Reshaping a minibinder for ATP phosphoribosyltransferase

A loop valine of the target, with tryptophan, lysine and leucine from the starting binder gathered around it, marks this site on ATP phosphoribosyltransferase from Sorangium cellulosum. A target helix and strand flank the loop.

Target sequence: MTKPLTIAVPKGRILKDLIPLVRRAGLDSTPLEENDRRLVRPTADGAFRYVFLKPDDVPTYVEYGAADLGVSGRDTLLERRHDLYTPLDLGIGRCRLVVAGPEDTEVPDLPRVATKYPRIAGDHFASKGVVAEIIPVHGSVELAPLVGLSHLIVDIVETGSTLRENRLEVLETVTEVSTQLIANRASYKLRSDVIRPLVERLRAATAGAGR

Starting binder, 87 residues: MSLAERLDAERRALRALLRKVRRLDRRYRRGGSRSSHPALVRYRLDGRTRRVPFPSANSSPALRRKWIRKLERYYRKVLREYRRAAR

A model of the two together, with the target as the first chain:
């Protein structure tokens, strides 16, 4: 009996965009759509199972082999180094990671920067020769300048509406973000007869959506 | 706490930070590190630890010097303000 292929999927914003992509690829998307409290959900034919994780944990589960494949934002992959393959850009969940701050305000010397992405932010400012203090926060990053915790933020922006509503403006783009298919190195080699066709079905589905 | 006392605390903290990053730059120039990531340099001020990323050993020496010069300019600004407040 062949062991099911385990696919780690993130809870949150990416999952909504993933469902139609999986459906277009001809894969069983029903376990992704169900209002089900189980964290492990097999497909109807038992060939795959989906494991639902916090976004930050998906690369860890793939790296250590608890999942054969996973779906992860590029922001998560850049924030922490992992030993894994990235065989396909799924092209969903497109956004930007930006530096933002209060409108019409000069940035002071040694600015304080609040962010969920201390590694990415630190790399960004250091690469520019800018002396900055990094203040890691877990959420509500836009609040930090409003209450005086920081002068700047580094955060994800899709439409920019939340920034504008809080009188924050984008000062520069740090990087473009999209969603990656990731793979365990050993699984990719040893289970290629199952994984390669799945990657190609997802690639075809991604190409059709890119238009 | 007076303005002069606050500025003196900041002046001392920035001097300590400068000493740390200058020592780290000298070590990098000697080839003593292979890190590709910024060092997260810690310093104390106002009862808490602050964290500033300093360019990696793999960055150019010019970039590390630019970063240090920027910190030196800020230190001199705080030092001038302290001297003014302490008169």

All structures and binding outcomes here come from a predictive model, not from measurement. Substitutions are always in the binder, and each variant is compared with the working design, the best one so far.

What does P55W do in a binder loop?

Prediction: The variant is expected to be a much weaker binder. P55 rests against target A126, whereas the tryptophan version cannot be placed reliably on the target. The large ring may not fit, or the loop may need proline's rigidity. The starting design stays.

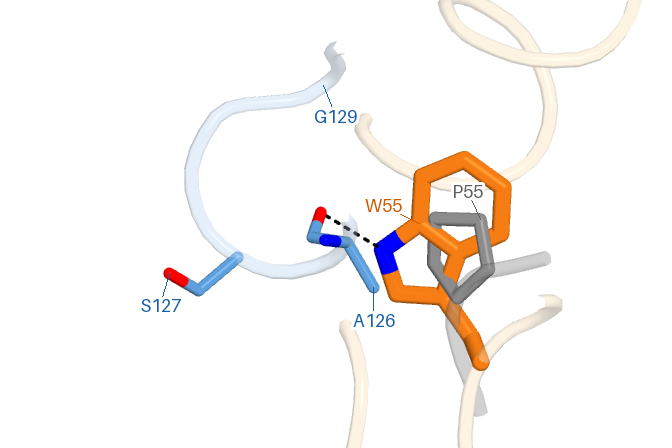
P55W near target A126, S127 and G129, with the old side chain gray, the new one orange and target residues blue. In every panel, a dashed line is a polar contact in that particular model; the text follows the consensus of the predictions, so the two can differ.

How does P38L+K66T+W67I+Y74K fare?

Prediction: A much weaker binder is expected, and the set is dropped. In the working design, loop residue P38 touches target D123 and A126. From the binder's second helix, K66 and W67 hydrogen-bond to the backbone of target K128 and V130, respectively, while Y74 lies against target D109 and L110. The variant has no dependable bound arrangement, and no single substitution can be blamed.

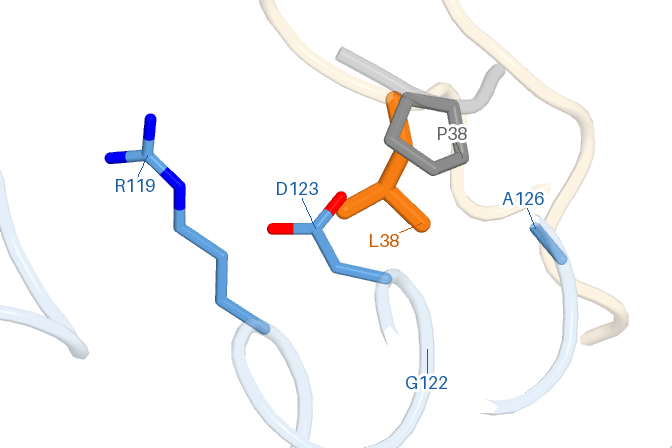
P38L beside target R119, G122, D123 and A126.

What follows from L14F+H37Y+R48L+W67L?

Prediction: This too is expected to be a far weaker binder and is discarded. Binder L14 only grazes target L110 and binder R48 has no lasting contact, but H37 hydrogen-bonds to target R119 and W67 covers target G129 and V131. The variant's placement is uncertain. Leucine lacks tryptophan's broad ring and hydrogen-bond donor, which may contribute.

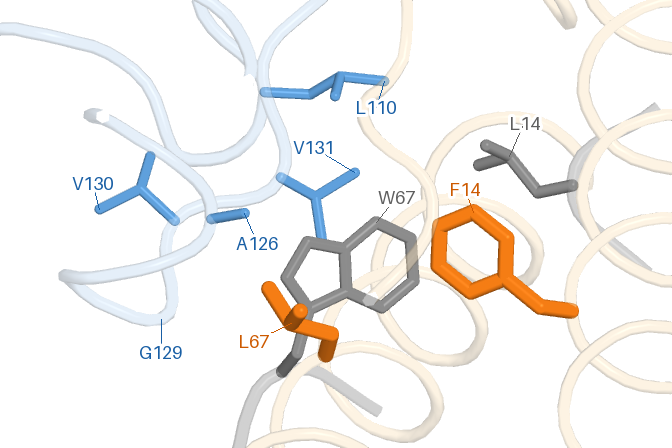
W67L+L14F with target L110, A126 and G129 through V131.

What happens with K70N, in the second helix?

Prediction: The variant is expected to be a stronger binder and becomes the working design. Lysine leans on target V131, whereas asparagine hydrogen-bonds to the backbone of target G129. A short amide probably suits this loop's accessible backbone better than a long, flexible, charged chain.

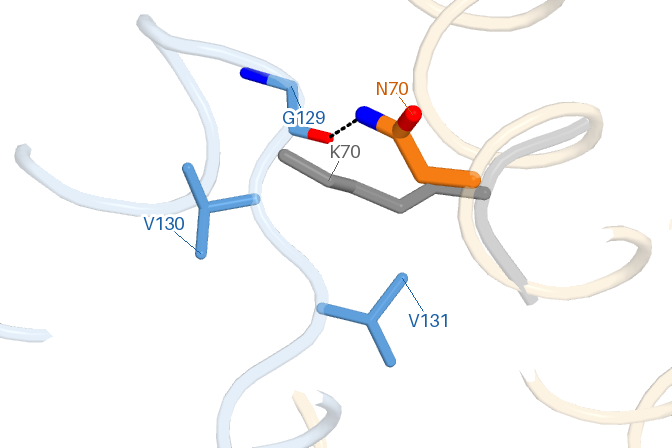
K70N beside target G129, V130 and V131.

Where does H37Q+K66W+W67Y+N70F lead?

Prediction: It is expected to be a much weaker binder, so the working design stands. The original side chains hydrogen-bond to target R119 and the backbone from K128 to V130. No trustworthy complex emerges for the variant. Phenylalanine cannot make asparagine's bond, and the new rings may crowd the target loop.

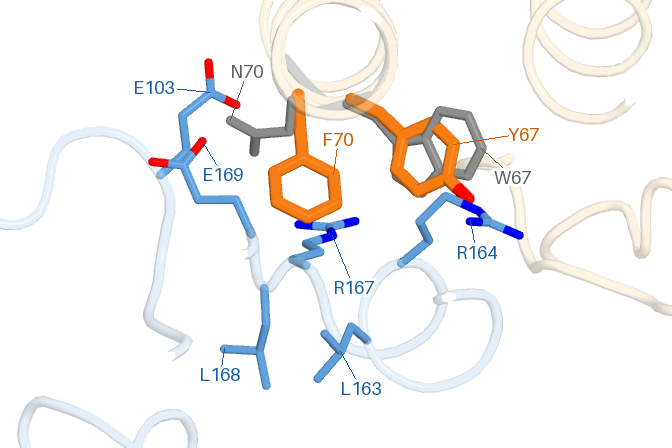
N70F+W67Y, with the old binder laid onto the new pose, near target E103, L163, R164 and R167 through E169.

How does H37S+W67F+N70Q+K77R compare?

Prediction: A weaker binder is expected, and nothing is kept. S37 hydrogen-bonds to target R81 as well as R119, and R77 preserves a salt bridge to target D109. F67 still covers the target loop but loses the bond to V130, while Q70 bonds to the backbone of target V131 instead of G129. Binder P55 also leaves target A126. Altered loop bonding is a plausible cause, though not isolated.

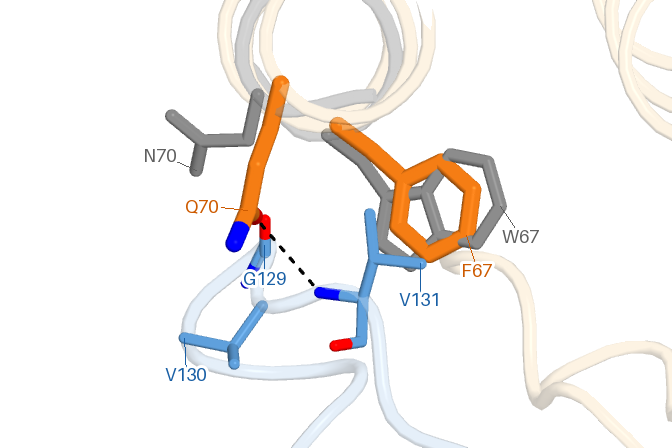
W67F+N70Q against target G129, V130 and V131.

What is the effect of R50E+V52I+P53V+K77H?

Prediction: The result is expected to be a far weaker binder and is set aside. On the binder's second strand, E50 puts negative charge beside target E133, I52 shifts from target A132 and E133 to V131, and V53 keeps target G122 but loses I134. In the second helix, H77 gives up the salt bridge to target D109. Repulsion and poorer packing may both contribute.

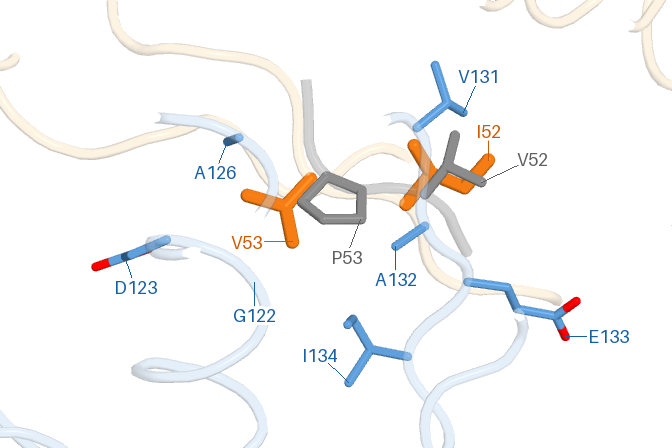
P53V+V52I with target G122 and V131 through I134.

What does R51T+P53Y do on that same strand?

Prediction: It is expected to be a slightly stronger binder, and both substitutions carry forward. T51 retains the backbone-to-backbone hydrogen bond with target I134, and Y53, like proline, sits against target G122 and I134. Binder H37 moves from target R119 to R81. Tyrosine may fill the space better, but the contacts do not clearly explain the gain.

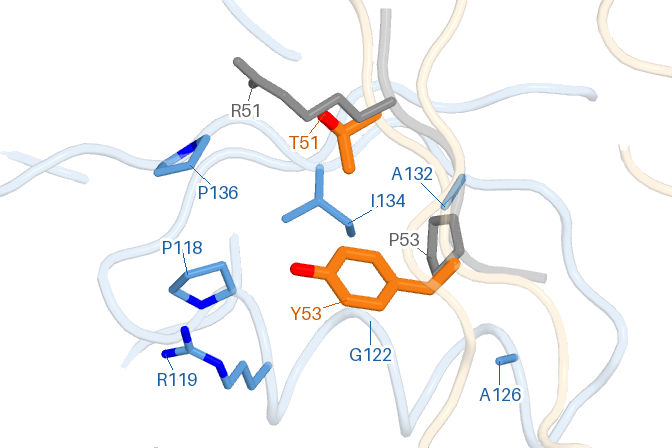
P53Y+R51T near target P118, G122, I134 and P136.

How does R44V+R50K turn out?

Prediction: An equally strong binder is expected, roughly speaking, and the working design is unchanged. Position 44, on the first strand, makes no persistent target contact either way. K50 keeps arginine's salt bridge with target E133, suggesting that either positive side chain serves.

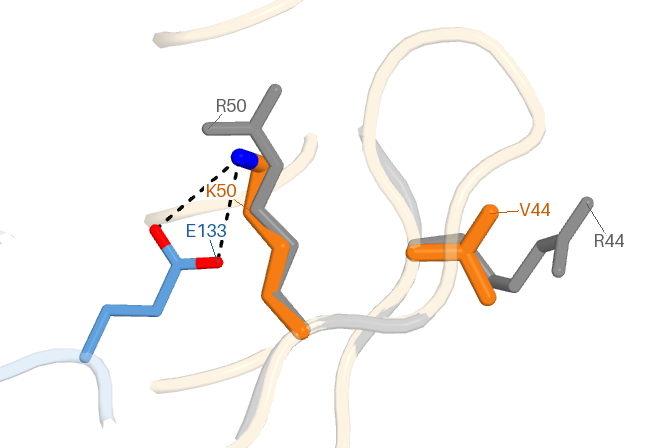
R50K+R44V with target E133.

What comes of R50G+T51Y+Y53Q+W67Y?

Prediction: This variant is expected to be a much weaker binder and is dropped. G50 loses the salt bridge to target E133, although Y51 keeps the backbone pairing. Q53 trades contact with target I134 for a hydrogen bond to the backbone of target D123, and Y67 loses the bond to target V130. That loss could matter, and flexible glycine may also loosen the strand.

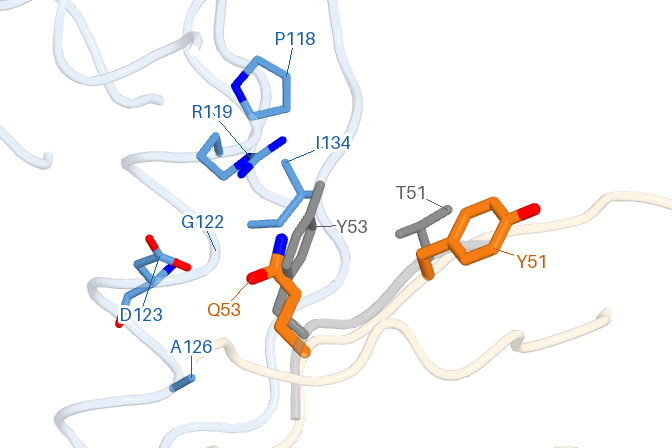
Y53Q+T51Y near target G122, D123 and I134.

What does S36N+P38A+R50K+Y75R bring?

Prediction: A slightly stronger binder is expected, and it becomes the working design. Positions 36 and 75 have no steady target partner before or after, and K50 maintains the salt bridge. A38 loses target A126 but hydrogen-bonds through its backbone to target D123, which binder H37 now also engages. Replacing proline frees a backbone NH, a possible source of the gain, though this substitution is never tested alone.

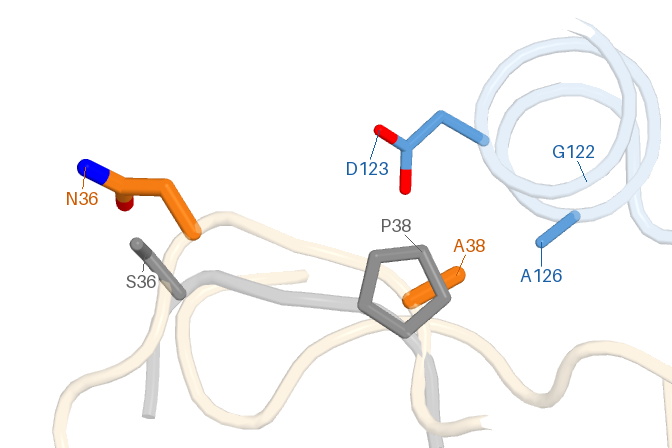
P38A+S36N beside target G122, D123 and A126.

What happens with R15A, in the first helix?

Prediction: The variant is expected to be a comparable binder and is not adopted. Neither side chain holds on to the target, which probably explains the result. A new hydrogen bond from binder H37 to target R81 brings no evident benefit.

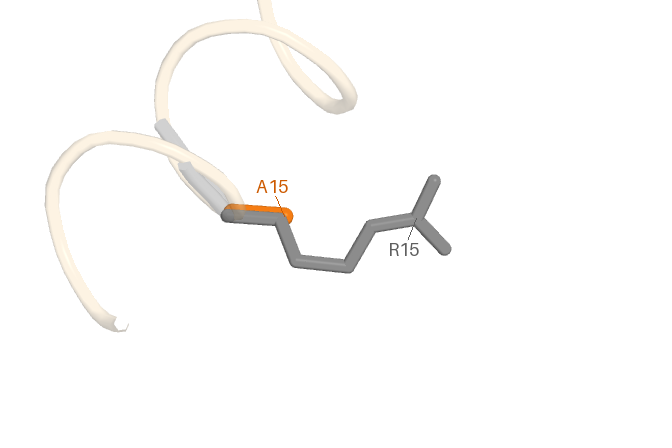
R15A, with no target residue close enough to draw.

How does V52F fare on the second strand?

Prediction: It is expected to be a slightly weaker binder, so valine stays. Valine only brushes target V131, A132 and E133, while phenylalanine presses against these and target L110. However, binder Y74 loses target D109, and the K50 salt bridge breaks. The ring may gain contact at the cost of displacing its neighbors.

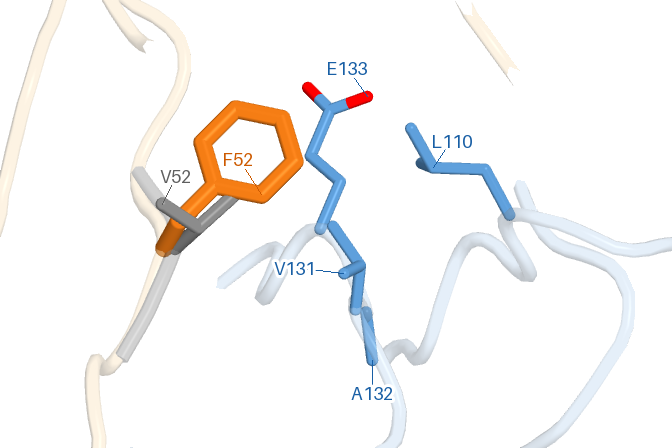
V52F among target L110, V131, A132 and E133.

What is the effect of K50N?

Prediction: Neither a stronger nor a weaker binder is expected, and lysine remains. Asparagine still lies against target E133 without forming a salt bridge, which suggests that the charge pairing is dispensable.

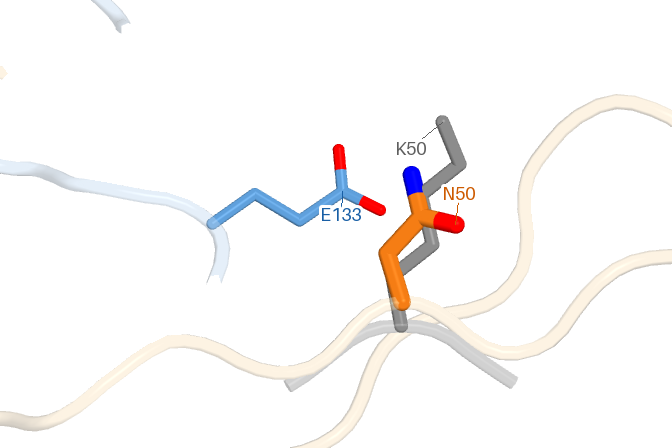
K50N beside target E133.

The best design overall carries S36N+P38A+R50K+R51T+P53Y+K70N+Y75R. It is expected to be a much stronger binder than the start, and its interface is modelled with confidence.

Final sequence: MSLAERLDAERRALRALLRKVRRLDRRYRRGGSRSNHAALVRYRLDGRTKTVYFPSANSSPALRRKWIRNLERYRRKVLREYRRAAR

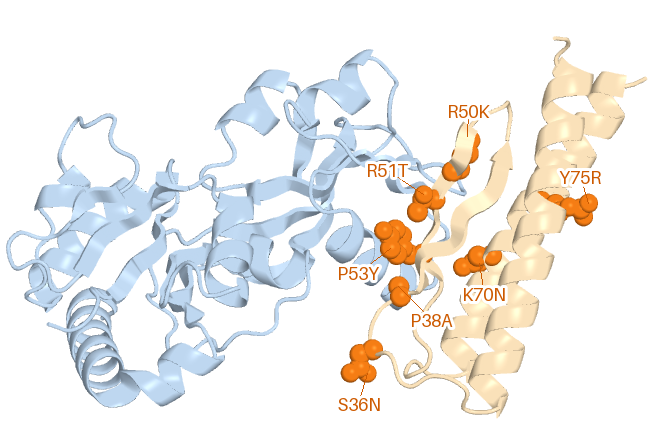
The whole final complex, with the target pale blue, the binder pale orange and side chains that differ from the start as orange spheres.

The predictions favor a binder that hydrogen-bonds to the target backbone from K128 to V130, using K66, W67 and N70. Asparagine at 70 has the clearest support, as its gain appears in isolation. Every variant replacing W67 is expected to be weaker, even with another aromatic residue, although each also carries other substitutions. Nearby, binder L63, L71 and Y74 supply hydrophobic or aromatic surface against the target.

Along the target strand, the predictions favor backbone pairing from binder position 51 to target I134, tyrosine or proline at 53, and compact valine at 52. Position 50 accepts arginine, lysine or asparagine, while glutamate and glycine appear only in variants predicted to be much weaker. Against the target helix, the favored design reaches D123 with binder H37 and A38 and keeps P55. The substitutions to avoid are those that add bulky rings at 55 or, less severely, 52, and probably those that face target E133 with negative charge or sacrifice hydrogen bonds to the target loop.